A binder to this site on the bacterial phosphatidylethanolamine-binding protein faces a surface built mostly from loops, where backbone and charged groups lie among hydrophobic side chains. It has to cover the nonpolar parts while compensating the polar ones for the water they lose.

The target sequence is: MTIKSPAFEQNQSIPVLYTCEGDDINPSLVFSDIPENTKSLALIMSDPDAPRGTFTHWLIWNISPELTEIEENEWPEGAEQGLNDGGSLGYMGPCPGQGIHHYHFTLYALSKKLDVNSNIKKEGLEREIETCLIEKAELMGLYRRQN

The starting antibody Fv is: VH: EVQLVQSGAEVKKPGASVKVSCKASGYTFTRFAMYWVRQAPGQGLEWIGEIVPVSGETNFNEKFKSRATLTVDTSTSTAYLELSSLRSEDTAVYYCARAGKPTYWGQGTLVTVSS VL: DIQMTQSPSSLSASVGDRVTITCKASQNVDFLLAWFQQKPGKAPKGLIYSISLLLSGVPSRFSGSGSGTDFTLTISSLQPEDFATYYCQQSLYTPFTFGQGTKVEIK

All structures and binding effects described here are predicted by computation, and none has been measured in a laboratory. Numbering runs sequentially along each chain and follows no antibody scheme. Each candidate is made from, and compared with, the best design so far, called the parent sequence. Changes carry forward only where stated.

Light Y93N leaves predicted binding about the same. Tyr93, in CDR-L3, rests against target Arg52, which the shorter asparagine only grazes. The ring's contact therefore appears to contribute little.

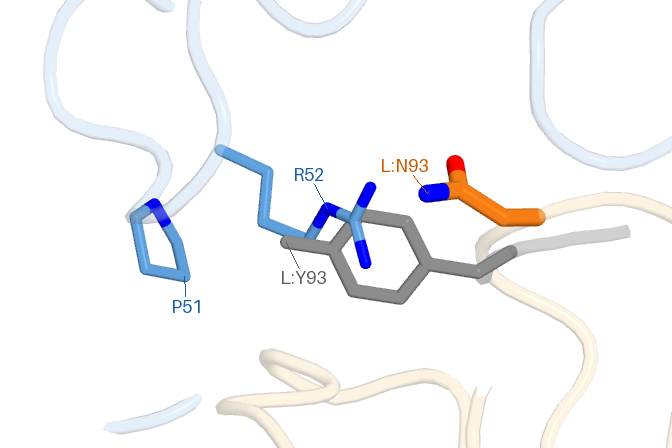
Light Y93N, with the old side chain in gray, the new one in orange, and target Pro51 and Arg52 in blue. These views use one predicted model apiece and draw its polar contacts as dashes; the description keeps to bonds found in a majority of the models.

Light F31I is expected to give a weaker binder. Phe31, in CDR-L1, sits against a hydrophobic patch formed by target Phe55, Met92 and Cys95. With isoleucine, the complex cannot be modelled reliably. A branched aliphatic side chain may be a poor substitute for the flat ring, despite being nonpolar.

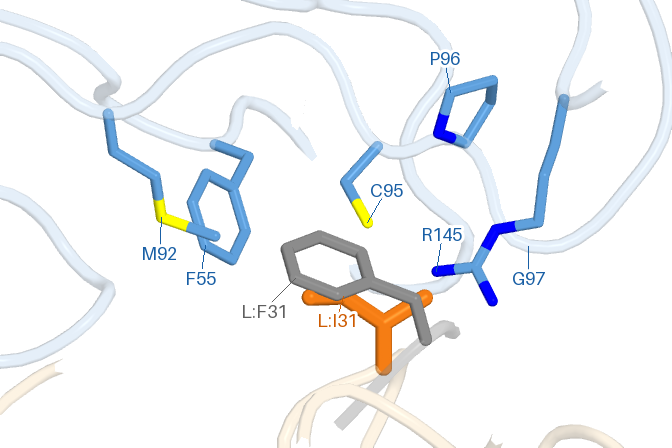
Light F31I beside target Phe55, Met92 and Cys95.

With light F31Q, the modelled interface deteriorates. No dependable binding geometry emerges, so the glutamine's contacts are unknown. A flexible amide is plausibly ill suited to the nonpolar surface that phenylalanine covers.

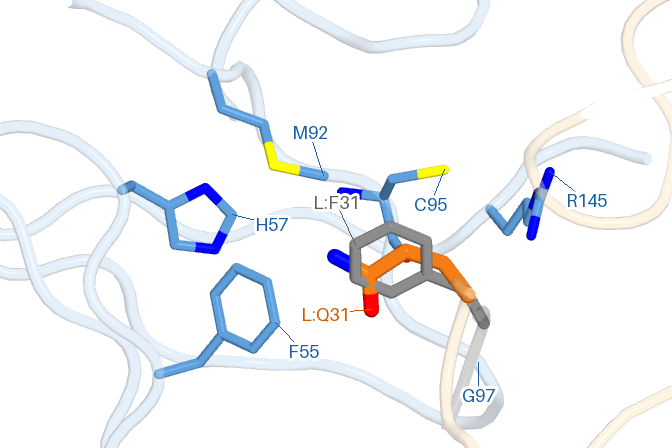
Light F31Q with target Phe55, His57, Met92 and Cys95.

The light F31Y candidate is expected to be a much weaker binder. Tyrosine keeps the ring and adds only a hydroxyl, yet the antibody's placement becomes uncertain. One possible reading is that the patch offers neither room nor a hydrogen-bond partner at the ring's tip.

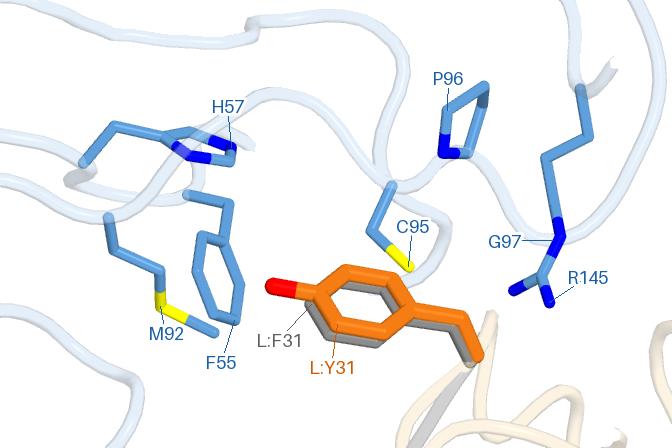
Light F31Y near target Phe55, His57, Met92 and Cys95.

With heavy A99R, the modelled interface improves greatly. Ala99, in CDR-H3, has no persistent contact with the target. Arginine reaches across to hydrogen-bond with the backbone of target Asp85 and Gly86 and lies against Gly86 and Gly87. Glycines leave a loop's backbone accessible, which probably suits a long side chain tipped with hydrogen-bond donors. Elsewhere, heavy Glu57 gains a salt bridge to target Lys121. This candidate becomes the parent sequence.

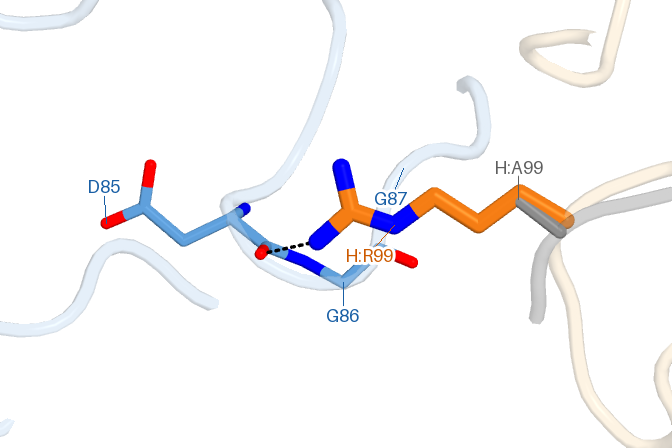
Heavy A99R beside target Asp85, Gly86 and Gly87.

Combining heavy V54L and heavy R99L is expected to give a much weaker binder. In the parent sequence, Val54 of CDR-H2 touches target Ser118, while Arg99 engages the glycine loop. The candidate has no reliably predicted arrangement. Leucine cannot replace arginine's side-chain hydrogen bonds, a likely cost, but the effects of the two changes cannot be separated.

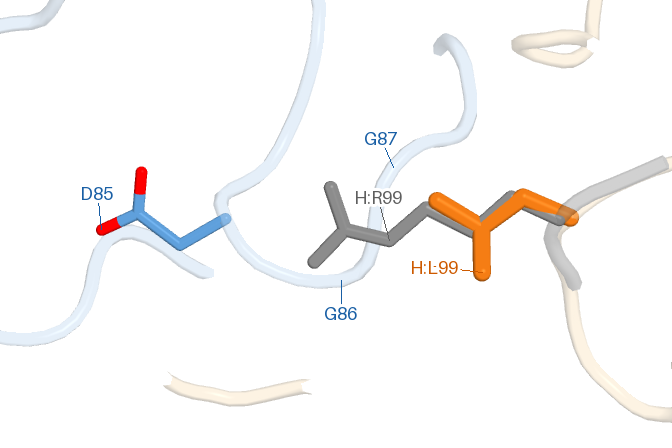
Heavy R99L with target Asp85, Gly86 and Gly87.

When heavy E57Q is paired with light L53M, the modelled interface deteriorates sharply. Heavy Gln57 trades the salt bridge to target Lys121 for packing and a hydrogen bond with target Asn119. Light Met53, in CDR-L2, keeps leucine's contact with target Cys20 and adds Glu21, while light Ser67 now touches target Gln98. Losing the charge pair may outweigh these additions, although the flexible methionine could also be responsible.

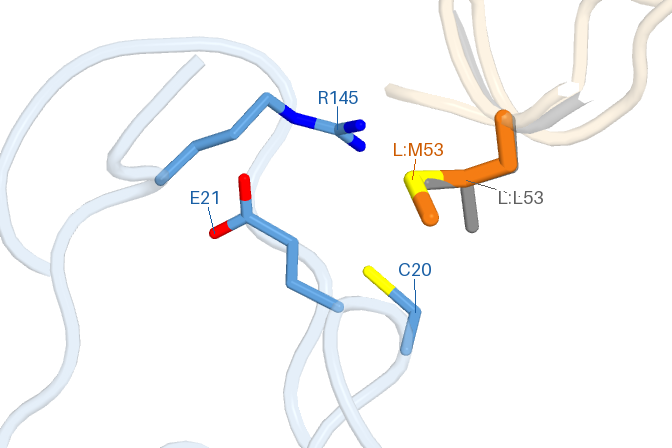
Light L53M near target Cys20, Glu21 and Arg145.

The candidate carrying heavy R31S and light L32A is expected to be a far weaker binder. Heavy Arg31, in CDR-H1, lies against target Trp75 and Leu89 and shares a backbone hydrogen bond with the latter. Light Leu32 helps cover target Phe55. Shortening both side chains probably removes useful packing, but the resulting complex is too uncertain to show this, and neither change is tested alone.

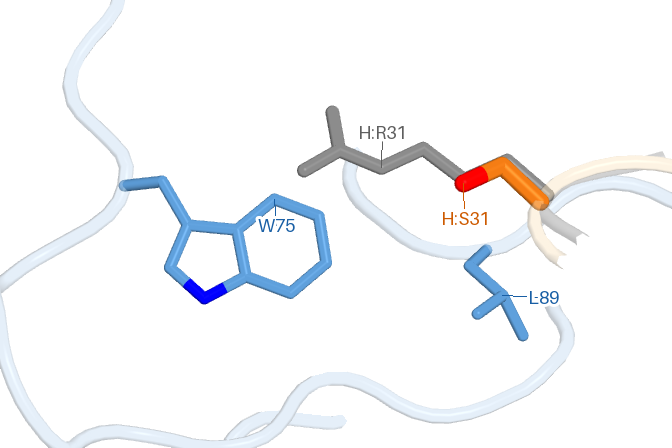
Heavy R31S, with the variant laid onto the parent sequence's pose, beside target Trp75 and Leu89.

Light L53W makes the modelled interface deteriorate markedly. Leucine sits against target Cys20, whereas tryptophan hardly reaches it despite its size. The bulky indole may be unable to settle into the same space.

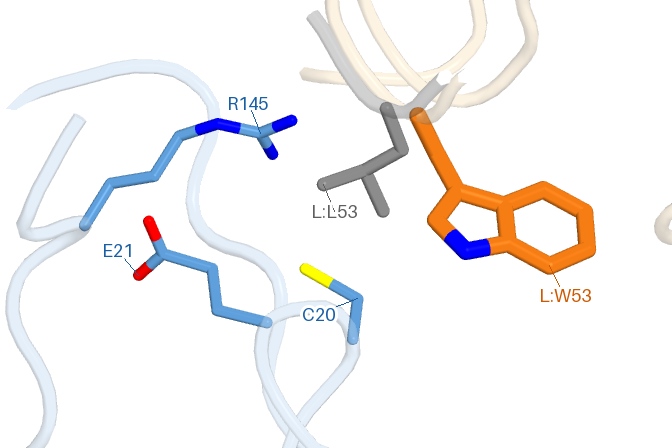
Light L53W with target Cys20, Glu21 and Arg145.

Light L92Y is expected to yield a weaker binder. Leu92, in CDR-L3, contacts target Arg52 and Phe55 and hydrogen-bonds to Arg52 through its own backbone. Tyrosine retains all of this, adding contact with target Pro51 and a hydrogen bond to the Arg52 backbone. These contacts do not explain the decline.

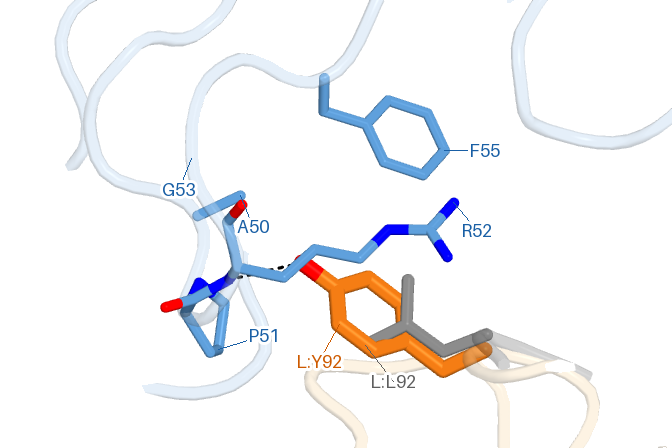
Light L92Y beside target Pro51, Arg52 and Phe55.

With light Y93F, the modelled interface holds steady. Phenylalanine rests on target Arg52 as tyrosine does. Together with the asparagine candidate, this suggests that neither the hydroxyl nor the ring is essential here.

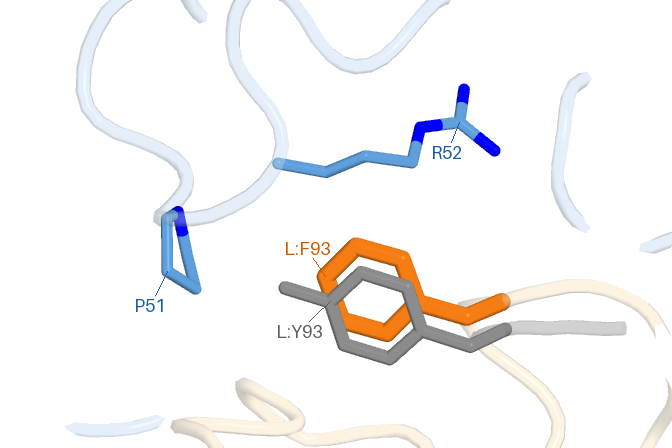
Light Y93F near target Pro51 and Arg52.

The light L53F candidate is expected to bind about as well as the parent sequence. Phenylalanine keeps the contact with target Cys20 and extends to Glu21 and Arg145. Heavy Val54 also meets target Leu89, light Ile51 meets target Arg145, and light Ser67 hydrogen-bonds to target Gln98. The position seems to accept a ring smaller than tryptophan's, but the wider contact brings no clear benefit.

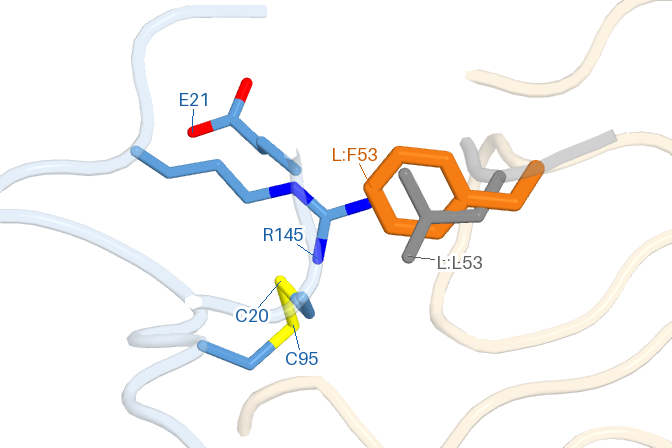
Light L53F among target Cys20, Glu21, Cys95 and Arg145.

With heavy S55V and light S52G together, the modelled interface deteriorates. Heavy Val55 keeps serine's contact with target Asn119 and adds Asn117, placing a nonpolar group beside two amides. Light Gly52 loses serine's hydrogen bond to target Arg145 and scarcely meets it. Meanwhile, heavy Glu57 exchanges its salt bridge with target Lys121 for a hydrogen bond to Asn119, and heavy Arg99 no longer lies against target Gly86. The lost polar interactions may matter, but neither change can be singled out.

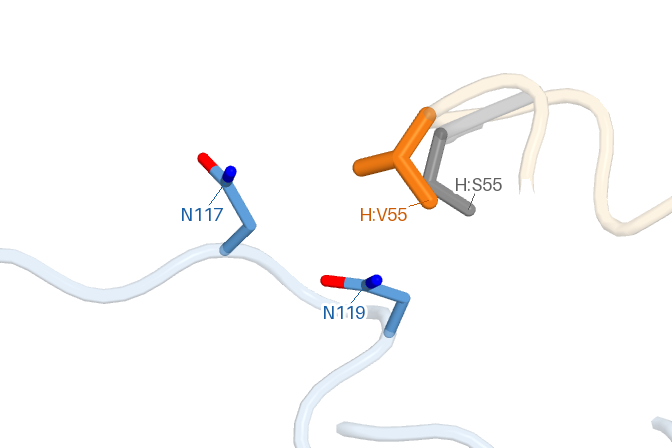
Heavy S55V beside target Asn117 and Asn119.

Light F31W is expected to produce a much weaker binder. Tryptophan still covers target Phe55, Met92 and Cys95 and also reaches His57 and Pro96, but heavy Arg99 loses its packing against target Gly86. The larger ring may fit only by disturbing how the rest of the antibody sits.

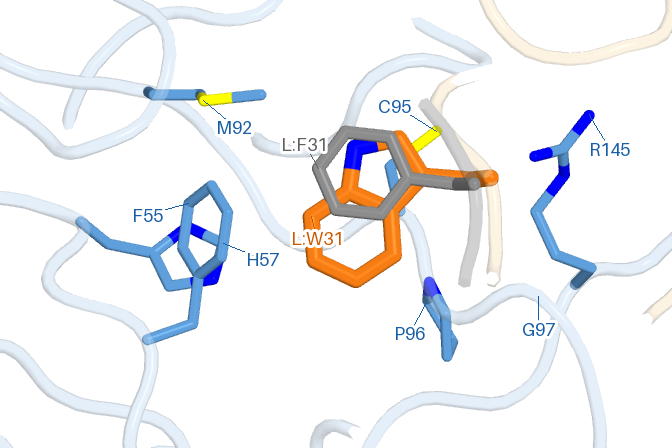
Light F31W with target Phe55, His57, Met92, Cys95 and Pro96.

When heavy K101R and heavy P102K are made together, the modelled interface improves. Lys101, in CDR-H3, forms a salt bridge with target Asp24. Arginine preserves it, lies against target Cys20, Met92 and Cys95, and hydrogen-bonds to the backbone of target Gly93. Its broad, flat guanidinium group plausibly allows charge pairing and packing at once. Like the proline it replaces, heavy Lys102 makes no lasting target contact, but removing proline could alter the loop, so the credit belongs to the pair. Heavy Glu57 also gains a hydrogen bond to target Asn119, and light Ser67, a framework residue, gains packing and a hydrogen bond with target Gln98. Both changes enter the parent sequence.

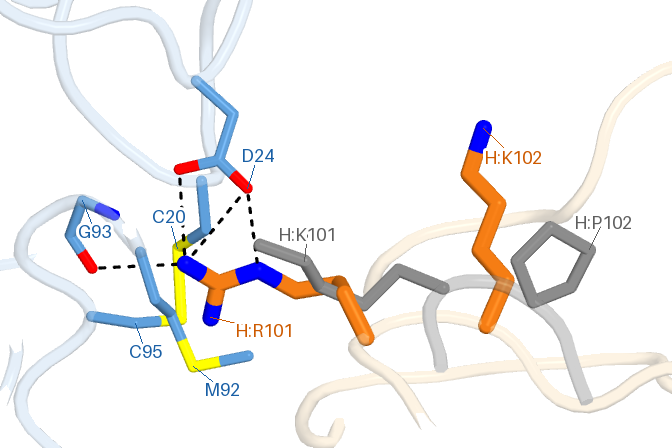
Heavy K101R and P102K with target Cys20, Asp24, Met92, Gly93 and Cys95.

Light I51Q leaves expected binding essentially unchanged. Ile51, in CDR-L2, only brushes target Gly97 and Arg145, whereas glutamine settles against Gly97 and hydrogen-bonds to its backbone. Heavy Gly100 gains a backbone hydrogen bond with target Gly86, while light Ser67 loses its packing against target Gln98. The new bonds may do little more than repay the cost of displacing water.

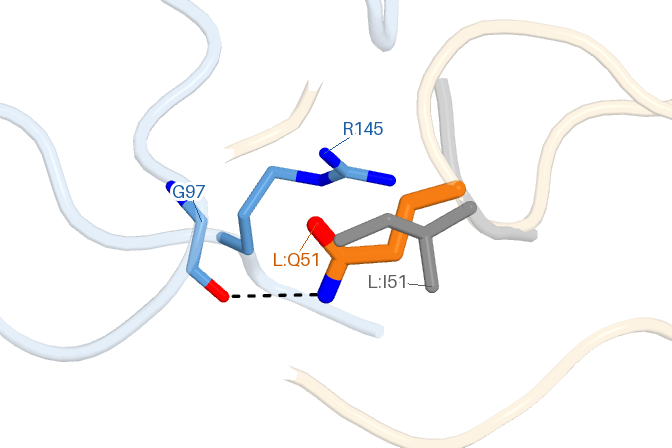
Light I51Q near target Gly97 and Arg145.

The candidate combining heavy R99A with light F31Y is expected to be a far weaker binder. Heavy Ala99 gives up the hydrogen bonds to target Asp85 and Gly86 and only skims Gly87. Light Tyr31 retains contact with target Phe55 and Cys95 but loses Met92. Light Leu92 also loses its backbone hydrogen bond to target Arg52. Light Asp30 no longer sits close to the like-charged target Asp47, but any relief appears insufficient. The result agrees with the earlier single changes at both positions.

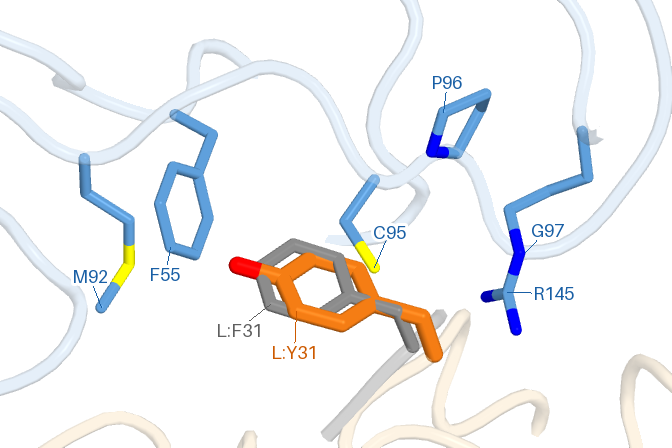
Light F31Y beside target Phe55, Met92 and Cys95.

The best design overall carries heavy A99R, K101R and P102K, with the light chain unchanged. Its interface is modelled with confidence, and it is expected to be a much stronger binder than the starting Fv.

Its sequence is: VH: EVQLVQSGAEVKKPGASVKVSCKASGYTFTRFAMYWVRQAPGQGLEWIGEIVPVSGETNFNEKFKSRATLTVDTSTSTAYLELSSLRSEDTAVYYCARRGRKTYWGQGTLVTVSS VL: DIQMTQSPSSLSASVGDRVTITCKASQNVDFLLAWFQQKPGKAPKGLIYSISLLLSGVPSRFSGSGSGTDFTLTISSLQPEDFATYYCQQSLYTPFTFGQGTKVEIK

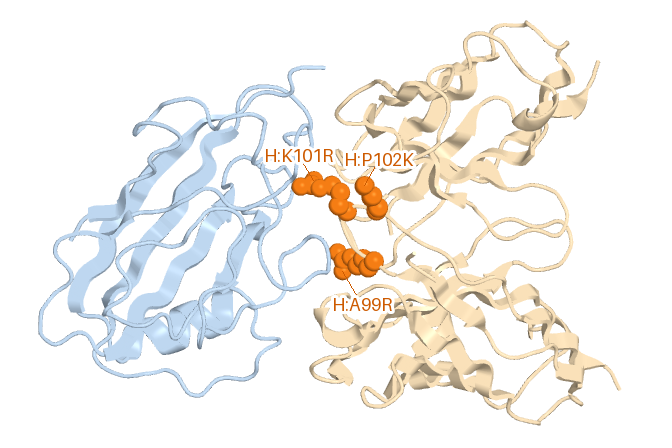
The whole final complex, with the target in pale blue, the binder in pale orange, and the side chains that differ from the start as orange spheres.

Against this target, the predictions favor long hydrogen-bond donors in CDR-H3 that reach loop backbone. The clearest case is heavy Arg99, facing target Asp85 through Gly87. Heavy Arg101, supported only together with Lys102, combines backbone bonding with packing and a salt bridge to target Asp24. Over the target patch of Phe55, Met92 and Cys95, they favor phenylalanine at light position 31, where the aliphatic, amide, hydroxylated and larger replacements all fare worse.

Paired changes give more tentative grounds for keeping the packing of heavy Arg31, heavy Val54 and light Leu32, and the polar groups of heavy Ser55, heavy Glu57 and light Ser52. There is latitude for asparagine or phenylalanine at light 93, glutamine at light 51 and phenylalanine at light 53. The predictions argue against tryptophan at light 31 or 53, tyrosine at light 31 or 92, and enlarging a side chain merely to touch more of the target.